The target was the protein component of ribonuclease P, the enzyme that trims the 5′ ends of precursor tRNAs, from Bifidobacteriaceae. Its site spanned helices, strands and loops, with lysines and arginines surrounding a hydrophobic patch. The binder was an 89-residue helical miniprotein. All structures and binding outcomes here came from computation, not experiment.

Target sequence: MDRLKGHKDFVAVLKKHQKFSSRDIVLHYSIYRQPEPGSPRKGIKSSPVTGCRDIDIRLGLAVSKSVGNAVMRNTVKRRLRVLAKKYEGYLTDLPSAGTLCIDIVVRAKPSAAYARFDALDSQMEKIYAGLREKSAEYPADKPAA

Starting binder, the first baseline: FNEDLLDMLLTFIDFMINMVDEGGPSEIRSLRGLLREAQRVYRELRREVRRSRDLSSEERRELNQILREKRRDLREIERQIRRLERRAQ

Predicted structure:
């Protein structure tokens, strides 16, 4: 799972206004296909390099200073990274008809400082399940049918 | 009233704070880009609070207090970026 670092990519996610919210977490997302087929490599498959995976995920984390001091913020940040990694399979295991890119920004609300790990775990699982459904609904490339 | 702008601003600020904490001087150009966008969202949100007819006087006061707090956060982030820039010379 790659990090979402570019300011333009980050802005693009937020401008989509697509999100899941829970008690302690807001997850913003952007689902899109690889850059337009203005790179028509149909005769030359690039699959050998990354052919194991049709879904590319980038993650940014945002933990409010209102959560607490640096120790508390780092703790919440690590917990959210662990959980994002835990549920990554919900997205990468999708039977995708083509390559999807999923850019994700997760923000911890101030209440996350007091949330139990199992509460964050349940919230992240539900959010990733919902994101899986949105990703599965995303229009495929022109399939055989 | 458009709460999407508030969510965007909060997320911009928190993300930049995390980048400053975890990133080094190599993140300066990205942080400057994010700061510029967050400042734009801040100004737009301030205008929305001022012009909204759906807000009670109390709600407007609360949102203005949040705006003042986030303005201070943006100023602090800019200070941290300037410190990183000086180290990268």
């Amino acid at each position: 799972m790659d990090r979402l670092k570019g300011h333009k990519d980050f802005v693009a996610v937020l401008k989509k206004h697509q999100k899941f919210s829970s008690r302690d977490i807001v997850l913003h997302y952007s689902i899109y296909r690889q850059p337009e087929p203005g790179s028509p490599r149909k005769g030359i498959k690039s699959s050998p390099v990354t052919g194991c995976r049709d879904i590319d995920i980038r993650l940014g984390l945002a933990v409010s200073k209102s959560v607490g001091n640096a120790v508390m913020r780092n703790t919440v940040k690590r917990r959210l990274r662990v959980l994002a990694k835990k549920y990554e399979g919900y997205l990468t295991d999708l039977p995708s008809a083509g390559t999807l890119c999923i850019d994700i920004v997760v923000r911890a609300k101030p209440s996350a400082a007091y949330a139990r790990f199992d509460a964050l775990d349940s919230q992240m699982e539900k959010i990733y399940a919902g994101l899986r459904e949105k990703s599965a609904e995303y229009p495929a490339d022109k399939p055989a049918a | 009233f458009n709460e999407d702008l508030l969510d965007m601003l909060l997320t911009f600020i928190d993300f930049m704070i995390n980048m400053v904490d975890e990133g080094g001087p190599s993140e300066i150009r990205s942080l400057r880009g994010l700061l510029r966008e967050a400042q734009r969202v801040y100004r737009e949100l301030r205008r929305e609070v001022r012009r909204s007819r759906d807000l009670s006087s109390e709600e407007r006061r609360e949102l203005n207090q949040i705006l003042r707090e986030k303005r201070r956060d943006l100023r602090e982030i800019e200070r941290q970026i300037r410190r990183l820039e000086r180290r990268a010379q």

## Variant 1: Leu5Asp, Asp14Gly, Asp21Glu

In the binder's first helix, Leu5 had no steady contact, Asp14 lay against target Ala62, Val63 and Ser64, and Asp21 paired with target Arg73. Predicted affinity was far higher, and this became the baseline. Gly14 formed a backbone-to-backbone hydrogen bond with Val63, Glu21 reached both Arg73 and Lys77, and Asp5 stayed uninvolved. Removing a side chain probably let the backbones approach, though no mutation was tested alone.

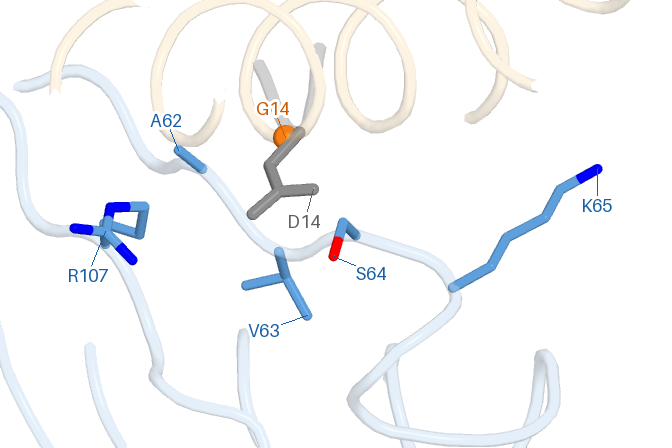
Asp14Gly beside target Ala62, Val63 and Ser64, with the old side chain gray, the new one orange and target residues blue. Only one of the repeated predictions is pictured each time, with dashes for its possible hydrogen bonds; the text goes by what most predictions agree on, which may be fewer bonds.

## Variant 2: Thr11Leu, Glu22Thr, Leu34Pro

Binder Thr11 hydrogen-bonded to target His28 and Arg107, Glu22 paired with Lys77 and Arg81, and second-helix Leu34 rested on His7 and Phe10. The variant ranked far worse, with no reliable placement on the target. Lost polar bonds or a proline-disrupted helix could each have been responsible.

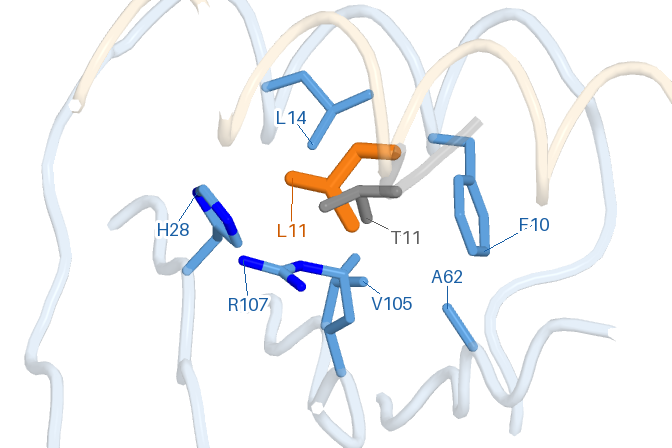
Thr11Leu among target Phe10, Leu14, His28 and Arg107.

## Variant 3: Glu21Ser, Ser30Lys, Glu76His

Binder Glu21 bridged target Arg73 and Lys77, Ser30 hydrogen-bonded to the Lys5 backbone, and third-helix Glu76 grazed Lys65. The modelled interaction got much weaker, leaving the binding mode uncertain. Removing two acids and adding a lysine probably suited this basic surface poorly.

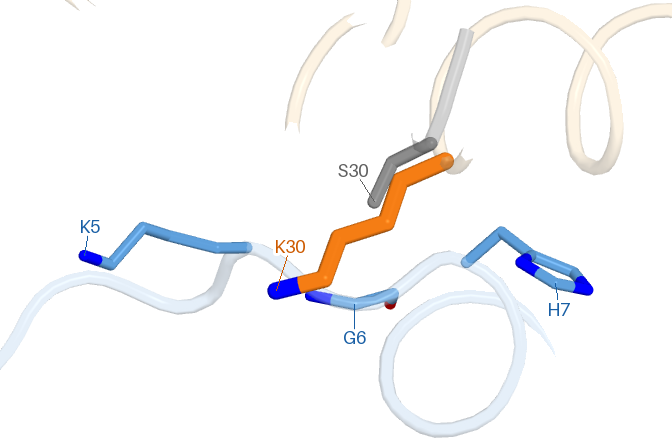
Ser30Lys near target Lys5, Gly6 and His7, with the variant superimposed on the earlier design's pose.

## Variant 4: Phe12Trp

Binder Phe12 covered target Phe10, Val11 and Leu14. This single mutation was predicted to diminish binding. Tryptophan kept those partners, but binder Glu37 lost contact with Val11, suggesting that the double ring crowded its surroundings.

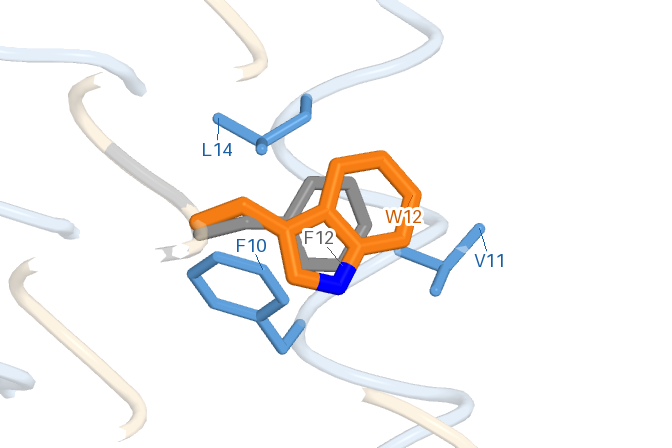
Phe12Trp against target Phe10, Val11 and Leu14.

## Variant 5: Leu10Phe

Binder Leu10 leaned on target Arg107. With phenylalanine, predicted affinity was essentially unchanged, so leucine stayed. The ring met the same arginine and apparently offered nothing extra.

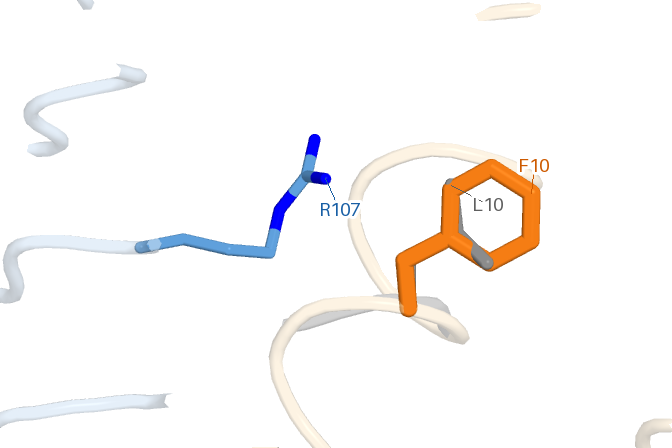
Leu10Phe beside target Arg107.

## Variant 6: Phe15Tyr, Ile17Thr, Glu76Tyr

Binder Phe15 sat against target Phe10 and Gly60, Ile17 touched Ser64, and Glu76 brushed Lys65. The variant ranked about level and was not kept. Tyr15 added a hydrogen bond to the target's Leu4 backbone, Thr17 retained Ser64, and Tyr76 settled against Lys65. The added bond may merely have repaid the cost of shedding water.

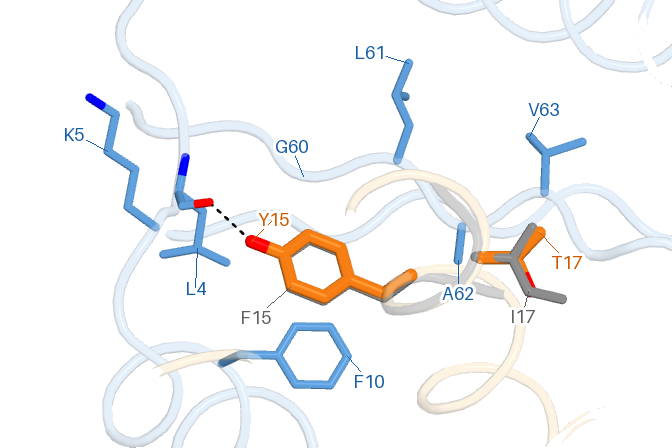
Phe15Tyr and Ile17Thr, with target Leu4, Phe10, Gly60 and Val63.

## Variant 7: Asp4Gln, Thr11Trp, Glu22Thr

Binder Asp4 paired with target Lys19, Thr11 bonded to His28 and Arg107, and Glu22 engaged Lys77 and Arg81. This was expected to be a much weaker binder, and no dependable complex emerged. Tryptophan was probably too large for threonine's niche, but two acids were also gone. As in variant 2, positions 11 and 22 changed together, so their effects could not be separated.

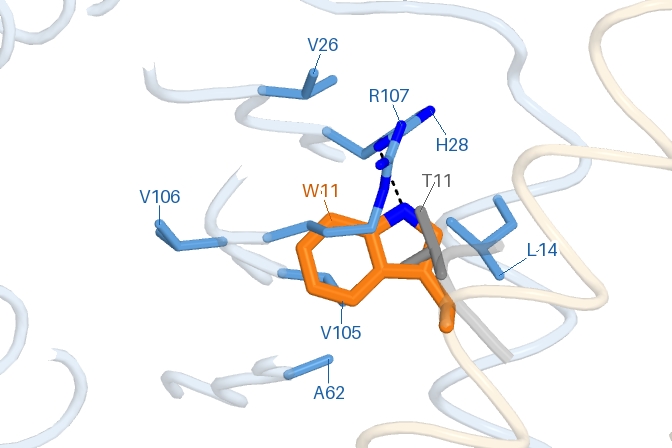
Thr11Trp among target Leu14, His28, Val105 and Arg107.

## Variant 8: Asp7Leu, Leu10Ile, Arg40Lys

Binder Asp7 formed salt bridges with target Lys19 and Arg107, Leu10 contacted Arg107, and second-helix Arg40 sat near the like-charged Lys15. Predicted affinity was far lower. Leu7 and Ile10 scarcely reached their partners, Lys40 had none, and binder Thr11 lost its His28 hydrogen bond. The polar network around Arg107 seemed to have loosened.

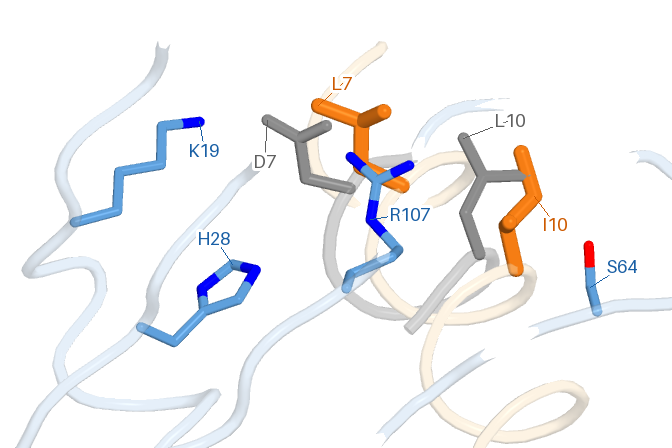
Asp7Leu and Leu10Ile near target Lys19, His28 and Arg107.

## Variant 9: Gly14Phe, Ile17Tyr, Asn18Ile

Binder Gly14 bonded to the backbone of target Val63, Ile17 touched Ser64, and Asn18 hydrogen-bonded to Lys77. Together, the mutations were predicted to diminish binding sharply, and the binder could not be placed with confidence. A ring at 14 plausibly blocked the close backbone approach, while isoleucine could not replace asparagine's hydrogen bond.

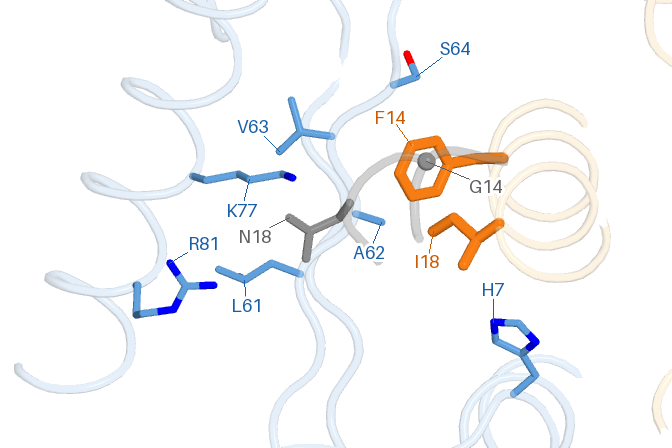
Gly14Phe and Asn18Ile near target Ala62, Val63 and Lys77.

## Variant 10: Phe15Met, Glu27Phe, Glu76Gln

Binder Phe15 contacted target Phe10 and Gly60, second-helix Glu27 paired with Arg3 and touched Lys5, and Glu76 skimmed Lys65. The variant ranked far worse. Met15 touched Phe10 and Ala62, Phe27 moved to His7, and Gln76 hydrogen-bonded to Lys65. Binder Thr11 and Phe12 both lost target Phe10. Giving up two acids and the Arg3 salt bridge was one plausible cost.

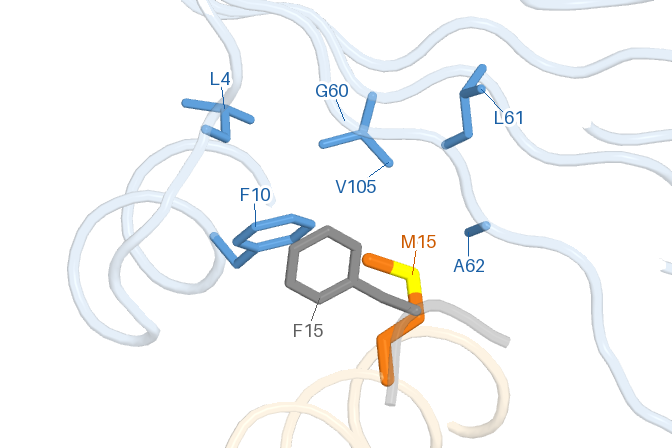
Phe15Met among target Phe10, Gly60 and Ala62.

## Variant 11: Ile17Asp

Binder Ile17 lay against Ser64 in a target loop. With aspartate, the modelled interaction got stronger, making this the new baseline. Asp17 kept Ser64, reached Lys65 and hydrogen-bonded to its backbone, while binder Gln80 also bonded to Lys65. A hydrogen-bond acceptor apparently suited this polar loop better than a hydrocarbon.

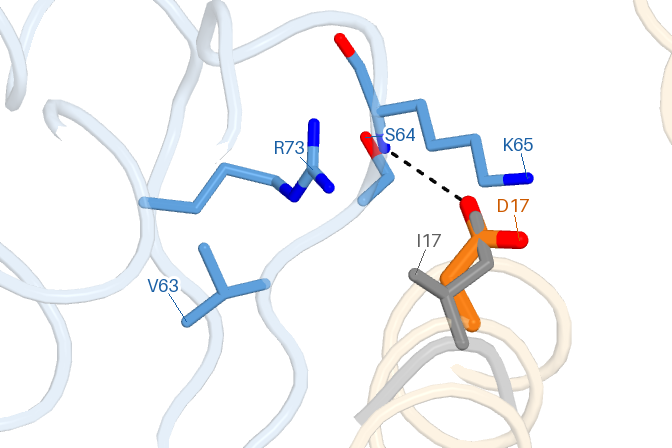
Ile17Asp beside target Ser64, Lys65 and Arg73.

## Variant 12: Met8Ile, Leu10Val, Asn18His

Binder Met8 touched target Leu14, Leu10 touched Arg107, and Asn18 hydrogen-bonded to Lys77 and the Leu61 backbone. A weaker binder was expected from this combination. Ile8 and Val10 kept their partners, and His18 still bonded to Lys77 but only rested against Leu61. The missing backbone bond may have contributed.

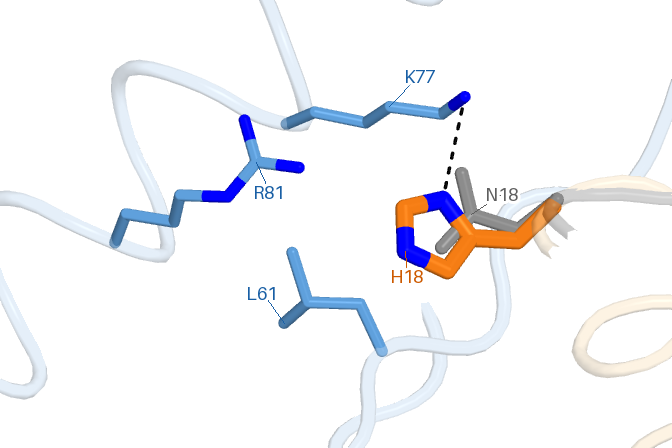
Asn18His near target Leu61, Lys77 and Arg81.

## Variant 13: Phe12Tyr, Ser30Thr, Ser52Ala

Binder Phe12 covered target Phe10, Val11 and Leu14, Ser30 only skirted Lys5, Gly6 and His7, and loop residue Ser52 had no lasting contact. Predicted affinity hardly moved, and the baseline stood. Tyr12 kept all its partners, Thr30 nestled against Gly6 and His7, and Ala52 remained free. A single ring seemed to fit at 12, with or without a hydroxyl.

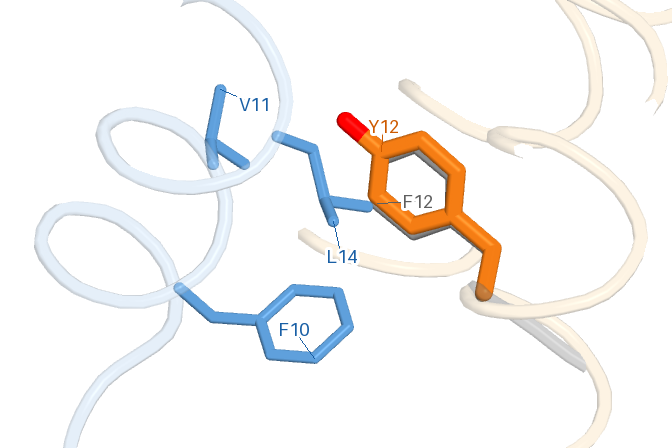
Phe12Tyr against target Phe10, Val11 and Leu14.

## Variant 14: Phe15Val, Pro25Glu, Ser30Thr

Binder Phe15 lay on target Phe10 and Gly60, second-helix Pro25 had no steady partner, and Ser30 was just within reach of Lys5, Gly6 and His7. These mutations were predicted to boost binding, and all entered the baseline. Val15 contacted Phe10 and Ala62, Thr30 met Gly6 and His7, and Glu25 added negative charge without a stable contact.

Thr30 had brought no net gain in variant 13, hinting at valine's compactness or the added charge. The contacts alone did not explain the result: variant 10 had the same partners at 15 and, like this one, lost the contacts of binder Thr11 and Phe12 with target Phe10.

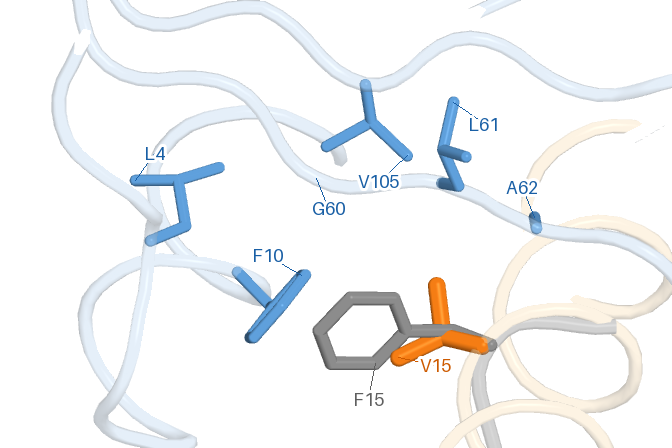
Phe15Val among target Phe10, Gly60 and Ala62.

## Variant 15: Gly14Ser, Asp17Tyr, Glu21Asp

Binder Gly14 and Asp17 bonded to the backbones of target Val63 and Lys65, respectively, and Glu21 paired with Arg73 and Lys77. The modelled interaction got weaker. Ser14 touched Ala62 and Arg107, Tyr17 lay along Ser64 and Lys65, and Asp21 kept both salt bridges. Both backbone bonds disappeared, as did binder Asn18's bond to Lys77, probably outweighing a new salt bridge from binder Glu76 to Lys65.

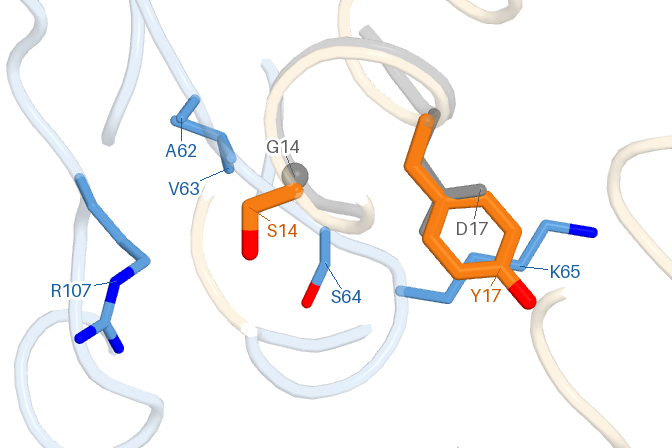
Gly14Ser and Asp17Tyr along target Ala62, Val63, Ser64 and Lys65.

## Variant 16: Asp7Asn, Glu22Asp, Gly33Ala

Binder Asp7 paired with target Lys19 and Arg107, Glu22 paired with Lys77 and Arg81, and second-helix Gly33 grazed His7. The ranking stayed about the same, so nothing was adopted. Asn7 hydrogen-bonded to Arg107 and still touched Lys19, Asp22 preserved both salt bridges, and Ala33 contacted His7. These conservative changes apparently kept enough of the polar network.

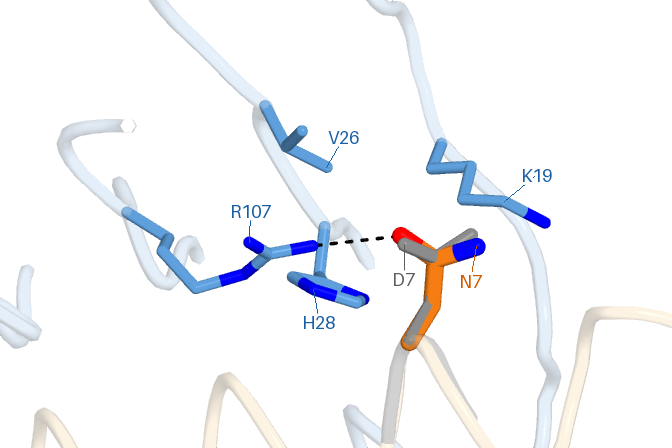
Asp7Asn near target Lys19 and Arg107.

## Variant 17: Asp7Ser, Met8Tyr, Glu22Lys

Binder Asp7 engaged target Lys19 and Arg107, Met8 lay across Leu14, Lys15 and His17, and Glu22 bridged Lys77 and Arg81. Predicted affinity was lower. Ser7 held only Arg107, and Tyr8 hydrogen-bonded to His17, while Lys22 faced the positive Arg3 and Arg81. Trading attraction for repulsion was a likely penalty.

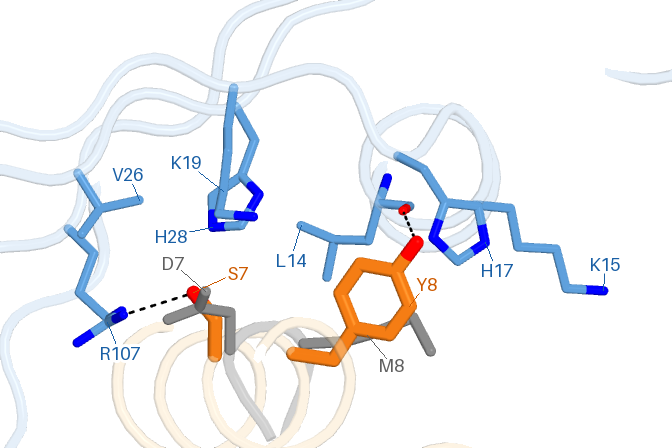
Met8Tyr and Asp7Ser near target Leu14, His17, Lys19 and Arg107.

## Variant 18: Met8Ile, Asp17Gln, Val41Ala

Binder Met8 touched target Leu14, Lys15 and His17, Asp17 bonded to the Lys65 backbone, and second-helix Val41 had no regular partner. The modelled interaction was about as strong as before, and the baseline remained. Ile8 kept only Leu14, Ala41 stayed uninvolved, and Gln17 preserved the backbone bond, suggesting that this bond mattered more than charge at 17.

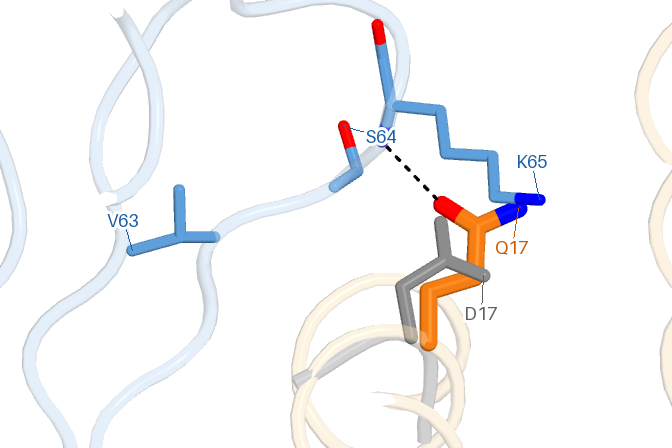
Asp17Gln beside target Val63, Ser64 and Lys65.

## What the target wanted

The best design was variant 14, carrying Leu5Asp, Asp14Gly, Phe15Val, Ile17Asp, Asp21Glu, Pro25Glu and Ser30Thr. It ranked far better than the start, with a confidently predicted interface.

Final binder: FNEDDLDMLLTFIGVMDNMVEEGGESEIRTLRGLLREAQRVYRELRREVRRSRDLSSEERRELNQILREKRRDLREIERQIRRLERRAQ

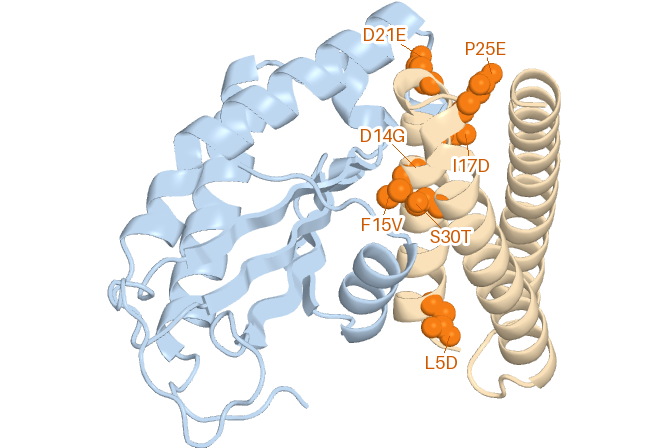
The final complex, with the target pale blue, the binder pale orange and side chains differing from the start as orange spheres.

The binder's first helix carried most of the interface. The predictions favored glycine at 14 against the target's Val63 backbone, and a hydrogen-bond acceptor at 17 for the Lys65 backbone, where aspartate had the only gain shown in isolation. Thr11, bonded to target His28 and Arg107, and Asn18, bonded to Lys77, appeared worth keeping, although they were only ever changed alongside other residues.

The predictions also favored acids at binder positions 21 and 22, facing target Arg73, Lys77 and Arg81, and at 4 and 7 near Lys19, with asparagine apparently tolerated at 7. The target's hydrophobic patch of Phe10, Val11 and Leu14 was well served by binder Met8, Phe12, Val15, Met19 and Leu34. The modelled outcomes argued against tryptophan at 12 and, less directly, against bulk at 11 or 14, proline at 34, and removing acids or adding lysines opposite this basic surface.